# Fitting an antibody to a helix of a DUF4031 protein

A methionine on a helix offers its long, nonpolar side chain to two antibody loops. It belongs to the target, a DUF4031 domain-containing protein from Pseudomonadota, and the binder is an antibody Fv. All structures and outcomes here are computed predictions, not measurements.

Target sequence: MTVYVDNEQIQWRGKLWCHMVADTLPELHEFAQKLGLRRSWFQDHGQYWHYDITVSKRNMALALGAVPGDKRTIVTCAKKLKEEN

Starting design: VH: QVQLQQSGAELARPGASVKLSCKASGYTSTIYLDQWLKQRPGQGLEWIGAIVDVLDEIKFTQKFKDKATLTADKSSTTAYMQLSSLASEDSAVYYCARLFLDDDFRAYWGQGTTLTVSS VL: QAVVTQESALTTSPGETVTLTCRSSTGDVEFFALLNWVQEKPDHLFTGLIGGTRPDTPGVPARFSGSLIGDKAALIITGAQTEDEAIYFCALLQNLRFVFGGGTKLTVL

Computed backbone of the complex, before any changes:
């Protein structure tokens, strides 16, 4: 029952972006709501289901109990979210 | 500027309960994380628990799970900690500290409340 | 749960620059954005100085700055003053919980 965040810090439109995934979709969406993310921001159009989050939201996520995830963990979770939903 | 004012010193009997308060003043961001800590004489700070009232998030050390209850009023100006079934080991100074999860995580500290439990 | 390690004591003189460091046992520098530097003065007065590794914090004397040095968080006091004699704690925030280091006793002679 874990939410993972990476630290990619991809620069786009003047902000630095990271990815957020979780072991299950209900956990992911519930956690996203706590961060003030809108459900419509969920990325479900490709193979890797996730939320994109800014560095400030990543910091809030870590404070609320998200765990840093390496690239393998993020990719595995993102693909599993699609495969099981 | 954020300032935290804690309630005054408490004297209690074993077995009683006490409710400590921590009142914030000043204009701040909207997502508050309140920390509660214990310091016995000659010892370092011991973490009791934390609350993010607007998110209904509450955490405790296992030691304090059945000892402490954390609440806040709806305006989020005052946070409370109730300690139950008081014993001599509960005699300590209790601190609150407030952080803002939508800001820079710098903590603001209360002055502490001394609790004395006399048998 | 991380173990936070700090120097036990440091001595400096008025006007000198002194650096206090903080290391996490997990080596997880990603949590340093959530780190707090806290000053404790002799009457149990705690003051939050720095959030994260920021070089400045509004409302705090400008001589206090945060930094990242290698795998350590640092509190840098540029031009130490006699009133800076205190105990300085590094506190790491993880899963809503402050995890404190043992504190550094700074003496200003």
């Amino acid at each position: 029952m874990t939410v993972y965040v990476d630290n990619e810090q991809i620069q786009w439109r003047g902000k630095l972006w990271c990815h957020m995934v979780a072991d299950t979709l209900p956990e992911l969406h519930e956690f996203a709501q706590k961060l003030g993310l809108r459900r419509s921001w969920f990325q479900d159009h490709g193979q890797y289901w996730h939320y994109d989050i800014t560095v400030s939201k990543r910091n809030m996520a870590l404070a609320l109990g998200a765990v840093p995830g390496d690239k393998r963990t993020i990719v595995t979770c993102a693909k599993k979210l699609k495969e099981e939903n | 500027q954020v300032q935290l004012q804690q309630s005054g010193a408490e004297l209690a009997r074993p077995g009683a309960s006490v409710k400590l308060s921590c009142k914030a003043s000043g204009y701040t961001s909207t997502i508050y994380l309140d920390q509660w800590l214990k310091q016995r004489p000659g010892q370092g700070l011991e973490w009791i628990g934390a609350i993010v009232d607007v998110l209904d998030e509450i955490k405790f050390t296992q030691k304090f799970k059945d000892k402490a209850t954390l609440t806040a009023d709806k305006s989020s100006t005052t946070a409370y900690m109730q300690l139950s079934s008081l014993a001599s080991e509960d005699s300590a100074v209790y601190y609150c500290a407030r952080l803002f999860l939508d800001d820079d995580f710098r903590a603001y500290w209360g002055q502490g409340t001394t609790l004395t439990v006399s048998s | 749960q991380a173990v936070v390690t700090q120097e036990s004591a440091l001595t400096t003189s008025p006007g000198e620059t002194v650096t206090l460091t903080c290391r996490s046992s997990t080596g997880d520098v990603e949590f340093f954005a959530l780190l707090n530097w806290v000053q404790e003065k002799p009457d149990h007065l705690f003051t939050g100085l720095i959030g994260g590794t920021r070089p400045d914090t509004p409302g705090v004397p400008a001589r206090f700055s945060g930094s990242l040095i290698g795998d350590k968080a640092a509190l840098i006091i540029t031009g130490a003053q006699t009133e800076d004699e205190a105990i300085y704690f590094c506190a790491l925030l993880q899963n809503l919980r402050f995890v404190f280091g043992g504190g550094t006793k700074l003496t200003v002679l």

Numbering is sequential along each chain. Antibody residues are marked heavy or light, and all others belong to the target. That methionine is Met60, flanked on its helix by Arg58, Asn59, Leu62, Ala63 and Leu64. Each candidate is built on and compared with the working design, the best so far.

## The helix face and its rim

Q: Heavy Leu101 rests against Met60. Could heavy Leu101Val boost affinity?

A: No, it is predicted to reduce binding, and leucine stays. Valine only grazes Ser56 and Met60, and heavy Ile31 also loses Met60, although heavy Leu55 picks it up. A shorter side chain that branches near the backbone probably fits less well.

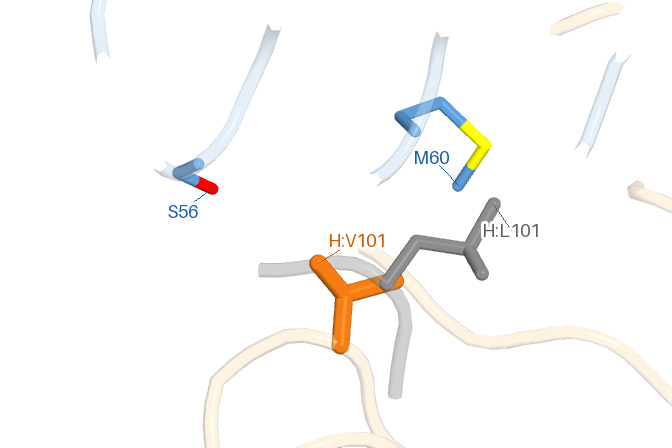
Heavy Leu101Val near Ser56 and Met60, with the old binder laid onto the new pose, the old side chain gray, the new orange and the target blue. Here and below, any dashes link polar atoms that lie close in one sampled model; the text goes by what most predictions agree on, which may be fewer bonds.

Q: Light Glu30 forms a salt bridge with Arg58 and touches Pro68, light Phe31 lies against Leu62 and Pro68, and light Leu93 brushes Ala63. What's the likely effect of light Glu30Asp, Phe31Ile and Leu93Tyr together?

A: A large predicted loss in binding, so the candidate is dropped. No reliable pose emerges. Shorter reach, a missing ring or added bulk could each contribute.

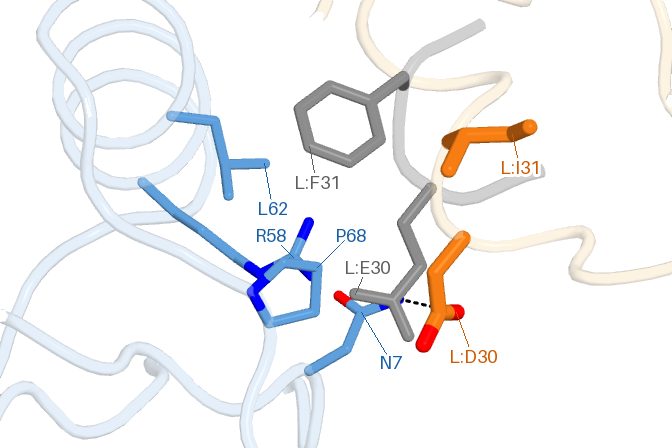
Light Glu30Asp and Phe31Ile with Asn7, Arg58, Leu62 and Pro68.

Q: Heavy Ile31 touches Met60, light Glu30 pairs with Arg58, and light Asn95 meets Gly65 while hydrogen-bonding to Ala63, backbone to backbone. What do heavy Ile31Val, light Glu30Asp and light Asn95Phe do to affinity?

A: They lower predicted affinity and are not kept. The pose shifts, and despite some new contacts, that hydrogen bond and the salt bridges to Arg58 and Lys34 disappear. No single change can be blamed.

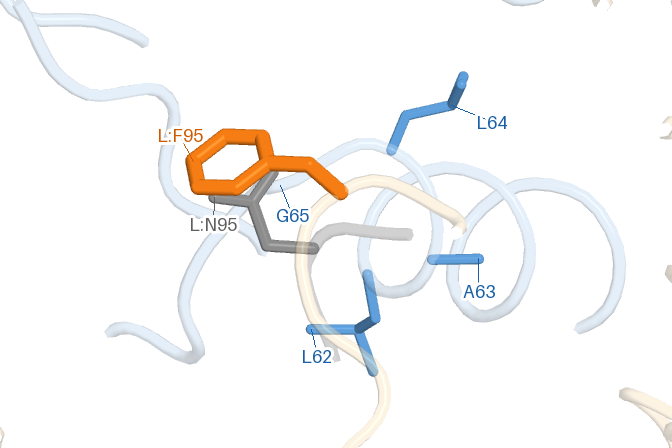
Light Asn95Phe beside Leu62, Ala63, Leu64 and Gly65.

Q: Light Ala33 only skims Asn59. Does light Ala33Pro hurt binding?

A: No, it is predicted to help, and it joins the working design. Proline also just skims Asn59, so that contact does not explain the gain. Its ring restricts the backbone and may steady the loop.

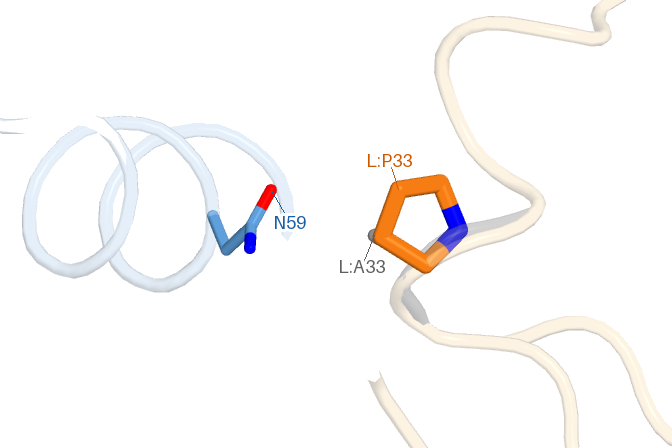
Light Ala33Pro near Asn59.

Q: Heavy Phe105 leans on Asn59. Suppose someone swaps in heavy Phe105Gly. Would that be an upgrade?

A: No, a large predicted downgrade, so phenylalanine stays. Glycine makes no lasting contact, and light Leu34 loses Leu62 and Ala63, though light Pro33 settles against Asn59. The aromatic ring probably supports neighbouring contacts as well as its own.

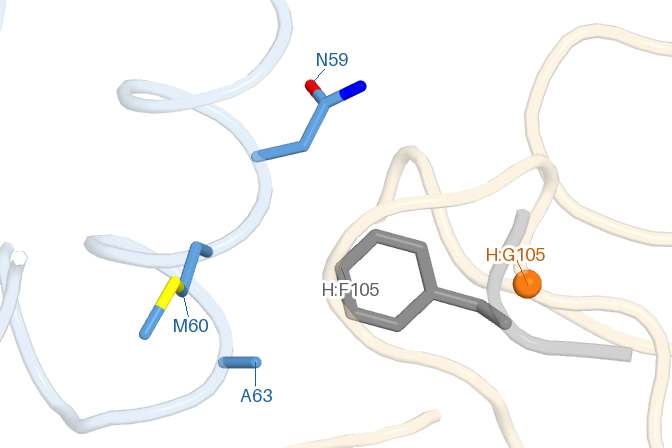
Heavy Phe105Gly with Asn59, Met60 and Ala63.

Q: Heavy Leu101 now touches Met60 and Leu64, light Pro33 grazes Asn59, and light Leu93 grazes Ala63. Should I expect heavy Leu101Phe, light Pro33Phe and light Leu93Glu to leave binding intact, or change it?

A: Expect a change much for the worse, and none is kept. The complex cannot be placed with confidence. Two new rings might crowd the helix, or the charge might be costly to bury, but their effects cannot be separated.

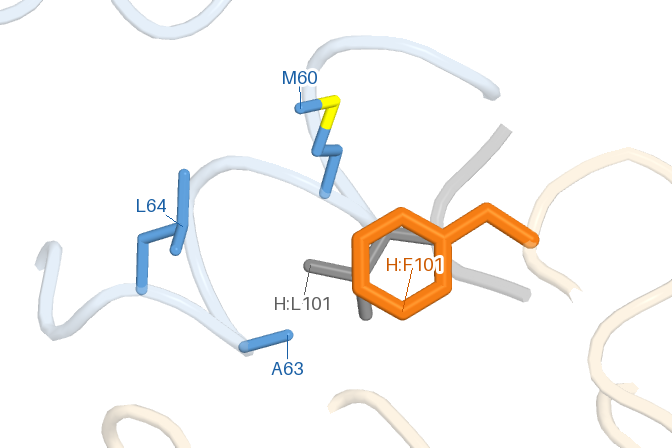
Heavy Leu101Phe, laid onto the earlier design's pose, with Met60, Ala63 and Leu64.

Q: Light Leu34 nestles among Asn59, Leu62 and Ala63. Could light Leu34Tyr strengthen binding?

A: No, it is expected to weaken binding sharply, and leucine remains. There is no trustworthy pose to inspect, but tyrosine is plausibly too large for a spot so close to the helix.

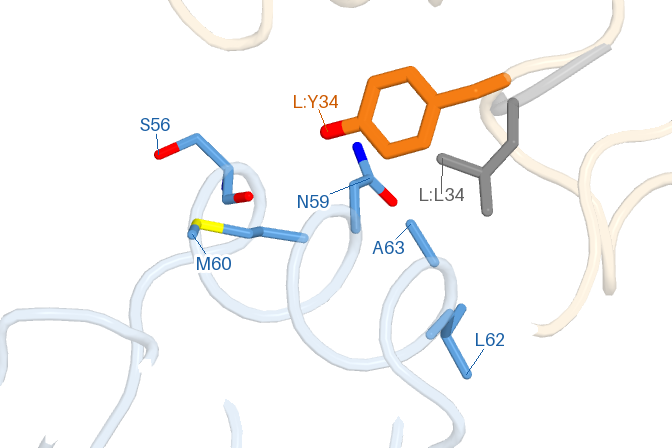
Light Leu34Tyr, laid onto the earlier design's pose, with Asn59, Leu62 and Ala63.

## Around the end of the helix

Q: Heavy Leu55 sits against Leu64. What's the likely effect of heavy Leu55Ala?

A: A loss in modelled binding, so it is set aside. Alanine touches Lys34 instead of Leu64, and its lone methyl group probably buries less nonpolar surface.

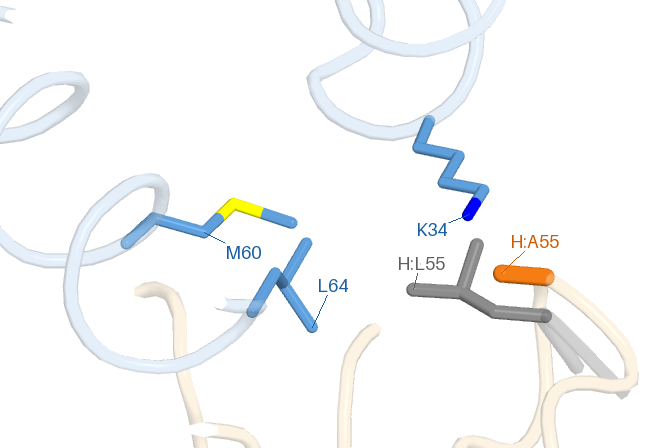
Heavy Leu55Ala with Lys34, Met60 and Leu64.

Q: Light Asp28 has no consistent contact with the target. What does light Asp28Ser do to affinity?

A: Nothing meaningful; predicted affinity holds steady, and aspartate stays. Serine finds no stable partner either, which probably explains the indifference.

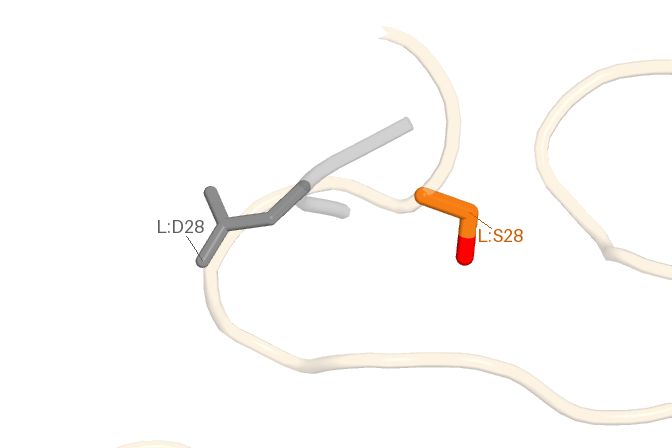
Light Asp28Ser, with no target residue close enough to draw.

Q: Light Leu96 touches Leu64, and its backbone hydrogen-bonds to that of Ala63. Does light Leu96Asn hurt binding?

A: Yes, predicted binding suffers badly, and the change is dropped. Asparagine still meets Leu64, but the hydrogen bond goes, as does the salt bridge from heavy Glu57 to Lys34. New heavy-chain contacts do not compensate. A polar amide seems a poor partner for the nonpolar Leu64.

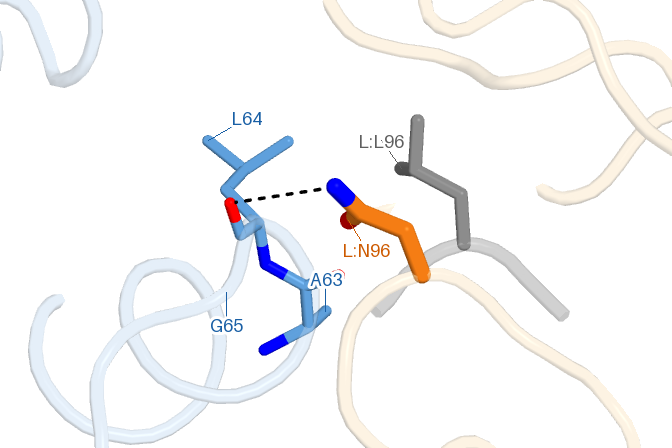
Light Leu96Asn beside Ala63, Leu64 and Gly65.

Q: Heavy Leu101 contacts Met60 and Leu64, heavy Phe105 contacts Asn59, and light Asn95 engages Ala63 and Gly65. Would swapping in heavy Leu101Ile, heavy Phe105Tyr and light Asn95Tyr be an upgrade?

A: No, a predicted downgrade, and the working design stands. Heavy Tyr105 adds a hydrogen bond to the Met60 backbone, but heavy Ile101 loses Met60 and light Tyr95 lacks the bond to Ala63. The losses apparently outweigh the gain, though no change is isolated.

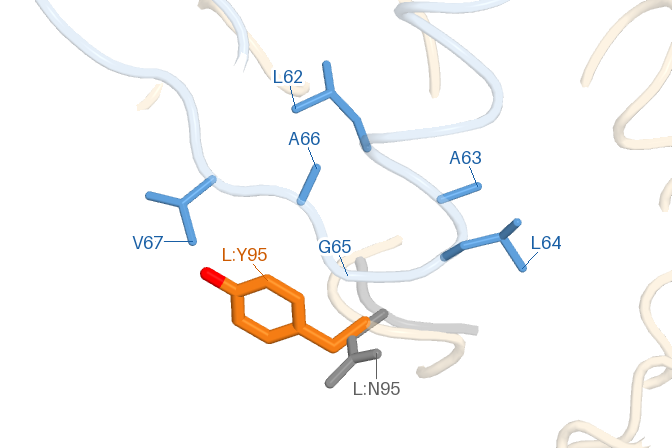
Light Asn95Tyr with the target stretch from Leu62 to Val67.

## The charged flanks and the surface between them

Q: Light Glu30 pairs with Arg58, touches Pro68 and now hydrogen-bonds to Asn7. Should I expect light Glu30Thr to leave binding intact, or change it?

A: Expect a change for the worse, so glutamate stays. Threonine only brushes those residues and Leu62. It is uncharged, and presumably too short to replace the lost interactions.

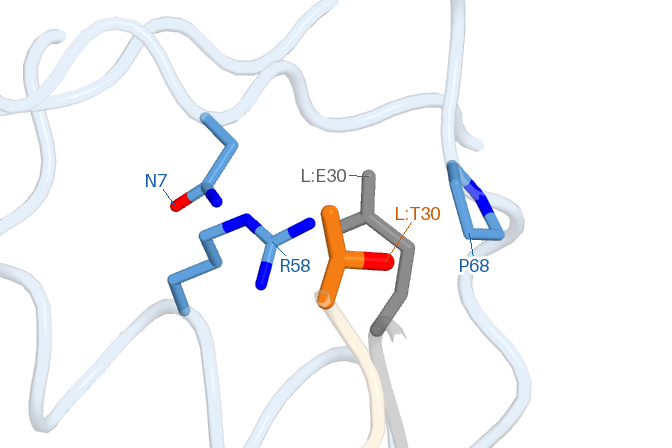
Light Glu30Thr with Asn7, Arg58 and Pro68.

Q: Light Leu96 bonds to the Ala63 backbone and lies against Leu64. Could light Leu96Met boost affinity?

A: Yes, it is predicted to boost binding, and it is carried forward. Methionine keeps both contacts while another loop rearranges. Light Phe31 gains Asn7 and a backbone hydrogen bond to Arg58, light Phe32 takes over Leu62 from it, and light Glu30 gives up its salt bridge and Pro68. A flexible, nonpolar side chain may let the light chain settle more comfortably.

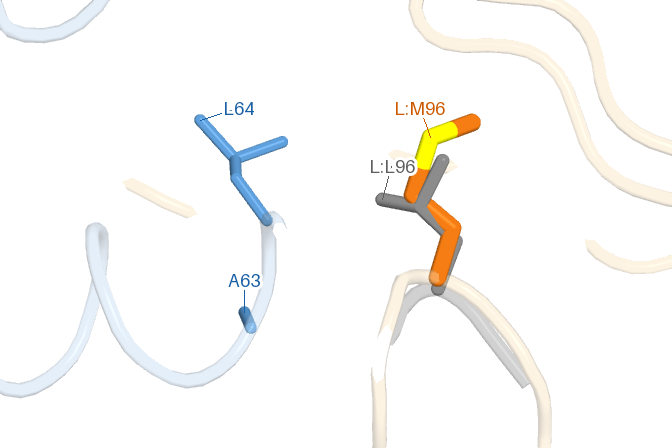
Light Leu96Met beside Ala63 and Leu64.

Q: Heavy Ile31 touches Met60, heavy Asp56 has no stable target partner, and heavy Glu57 forms a salt bridge with Lys34. What's the likely effect of heavy Ile31Leu, Asp56Gly and Glu57Leu?

A: A predicted gain in binding, and all three are kept. Heavy Leu31 still meets Met60. Heavy Leu57 cannot form the salt bridge but lies against Lys34 and Leu64, while heavy Leu55 and heavy Leu101 release Leu64. Nonpolar packing may repay the lost charge pair, but the credit belongs to the set.

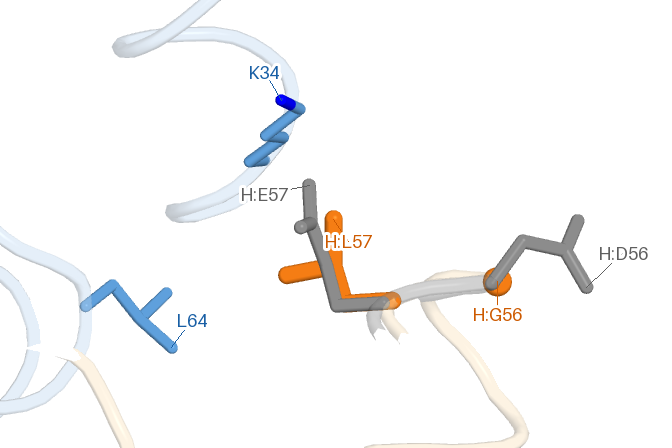
Heavy Glu57Leu and Asp56Gly with Lys34 and Leu64.

Q: Heavy Leu101 still rests on Met60. What does heavy Leu101Ile alone do to affinity?

A: It lowers predicted affinity, so leucine stays. Isoleucine also touches Met60, so the contacts offer no clear explanation. As with valine, branching near the backbone may fit poorly.

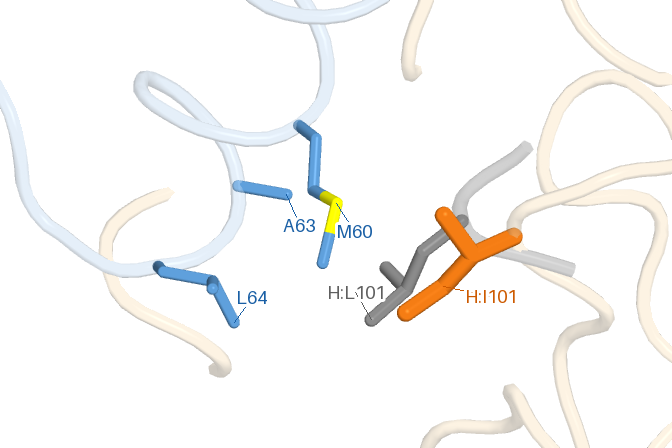
Heavy Leu101Ile with Met60, Ala63 and Leu64.

## The whole interface

The best design carries light Ala33Pro and Leu96Met with heavy Ile31Leu, Asp56Gly and Glu57Leu. It is predicted to bind far better than the starting design, with a confidently modelled interface.

Final design: VH: QVQLQQSGAELARPGASVKLSCKASGYTSTLYLDQWLKQRPGQGLEWIGAIVDVLGLIKFTQKFKDKATLTADKSSTTAYMQLSSLASEDSAVYYCARLFLDDDFRAYWGQGTTLTVSS VL: QAVVTQESALTTSPGETVTLTCRSSTGDVEFFPLLNWVQEKPDHLFTGLIGGTRPDTPGVPARFSGSLIGDKAALIITGAQTEDEAIYFCALLQNMRFVFGGGTKLTVL

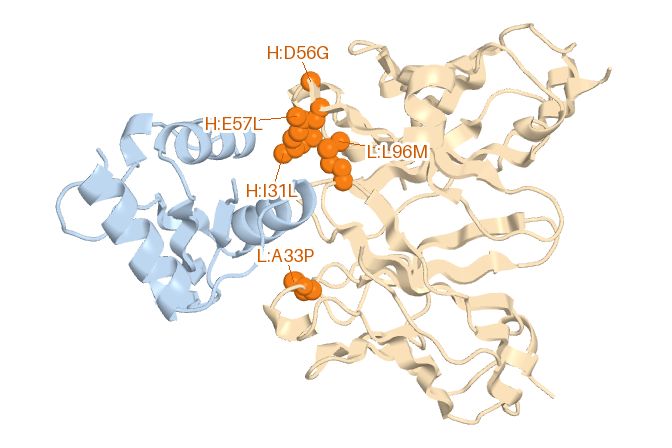
The final complex, with the target pale blue, the binder pale orange and side chains that differ from the start as orange spheres.

The predictions favor nonpolar side chains closely fitted to the helix: leucine at heavy 101 against Met60, an aromatic ring at heavy 105 against Asn59, and leucine at light 34 among Asn59, Leu62 and Ala63. At the helix end, they favor light Asn95 and light Met96, both bonded to the Ala63 backbone, with the methionine against Leu64.

On one flank, they favor proline at light 33, next to the light Phe31 and Phe32 pair that covers Leu62 and Pro68. On the other, they favor leucine over alanine at heavy 55, and heavy Leu31, Gly56 and Leu57 as a group. Neither starting salt bridge appears essential when other contacts take over.

They disfavor valine or isoleucine at heavy 101, glycine at heavy 105, tyrosine at light 34 and asparagine at light 96. Every candidate that shortens light Glu30 or puts a ring at light 95 is also predicted to bind worse, although among these only light Glu30Thr is tested alone.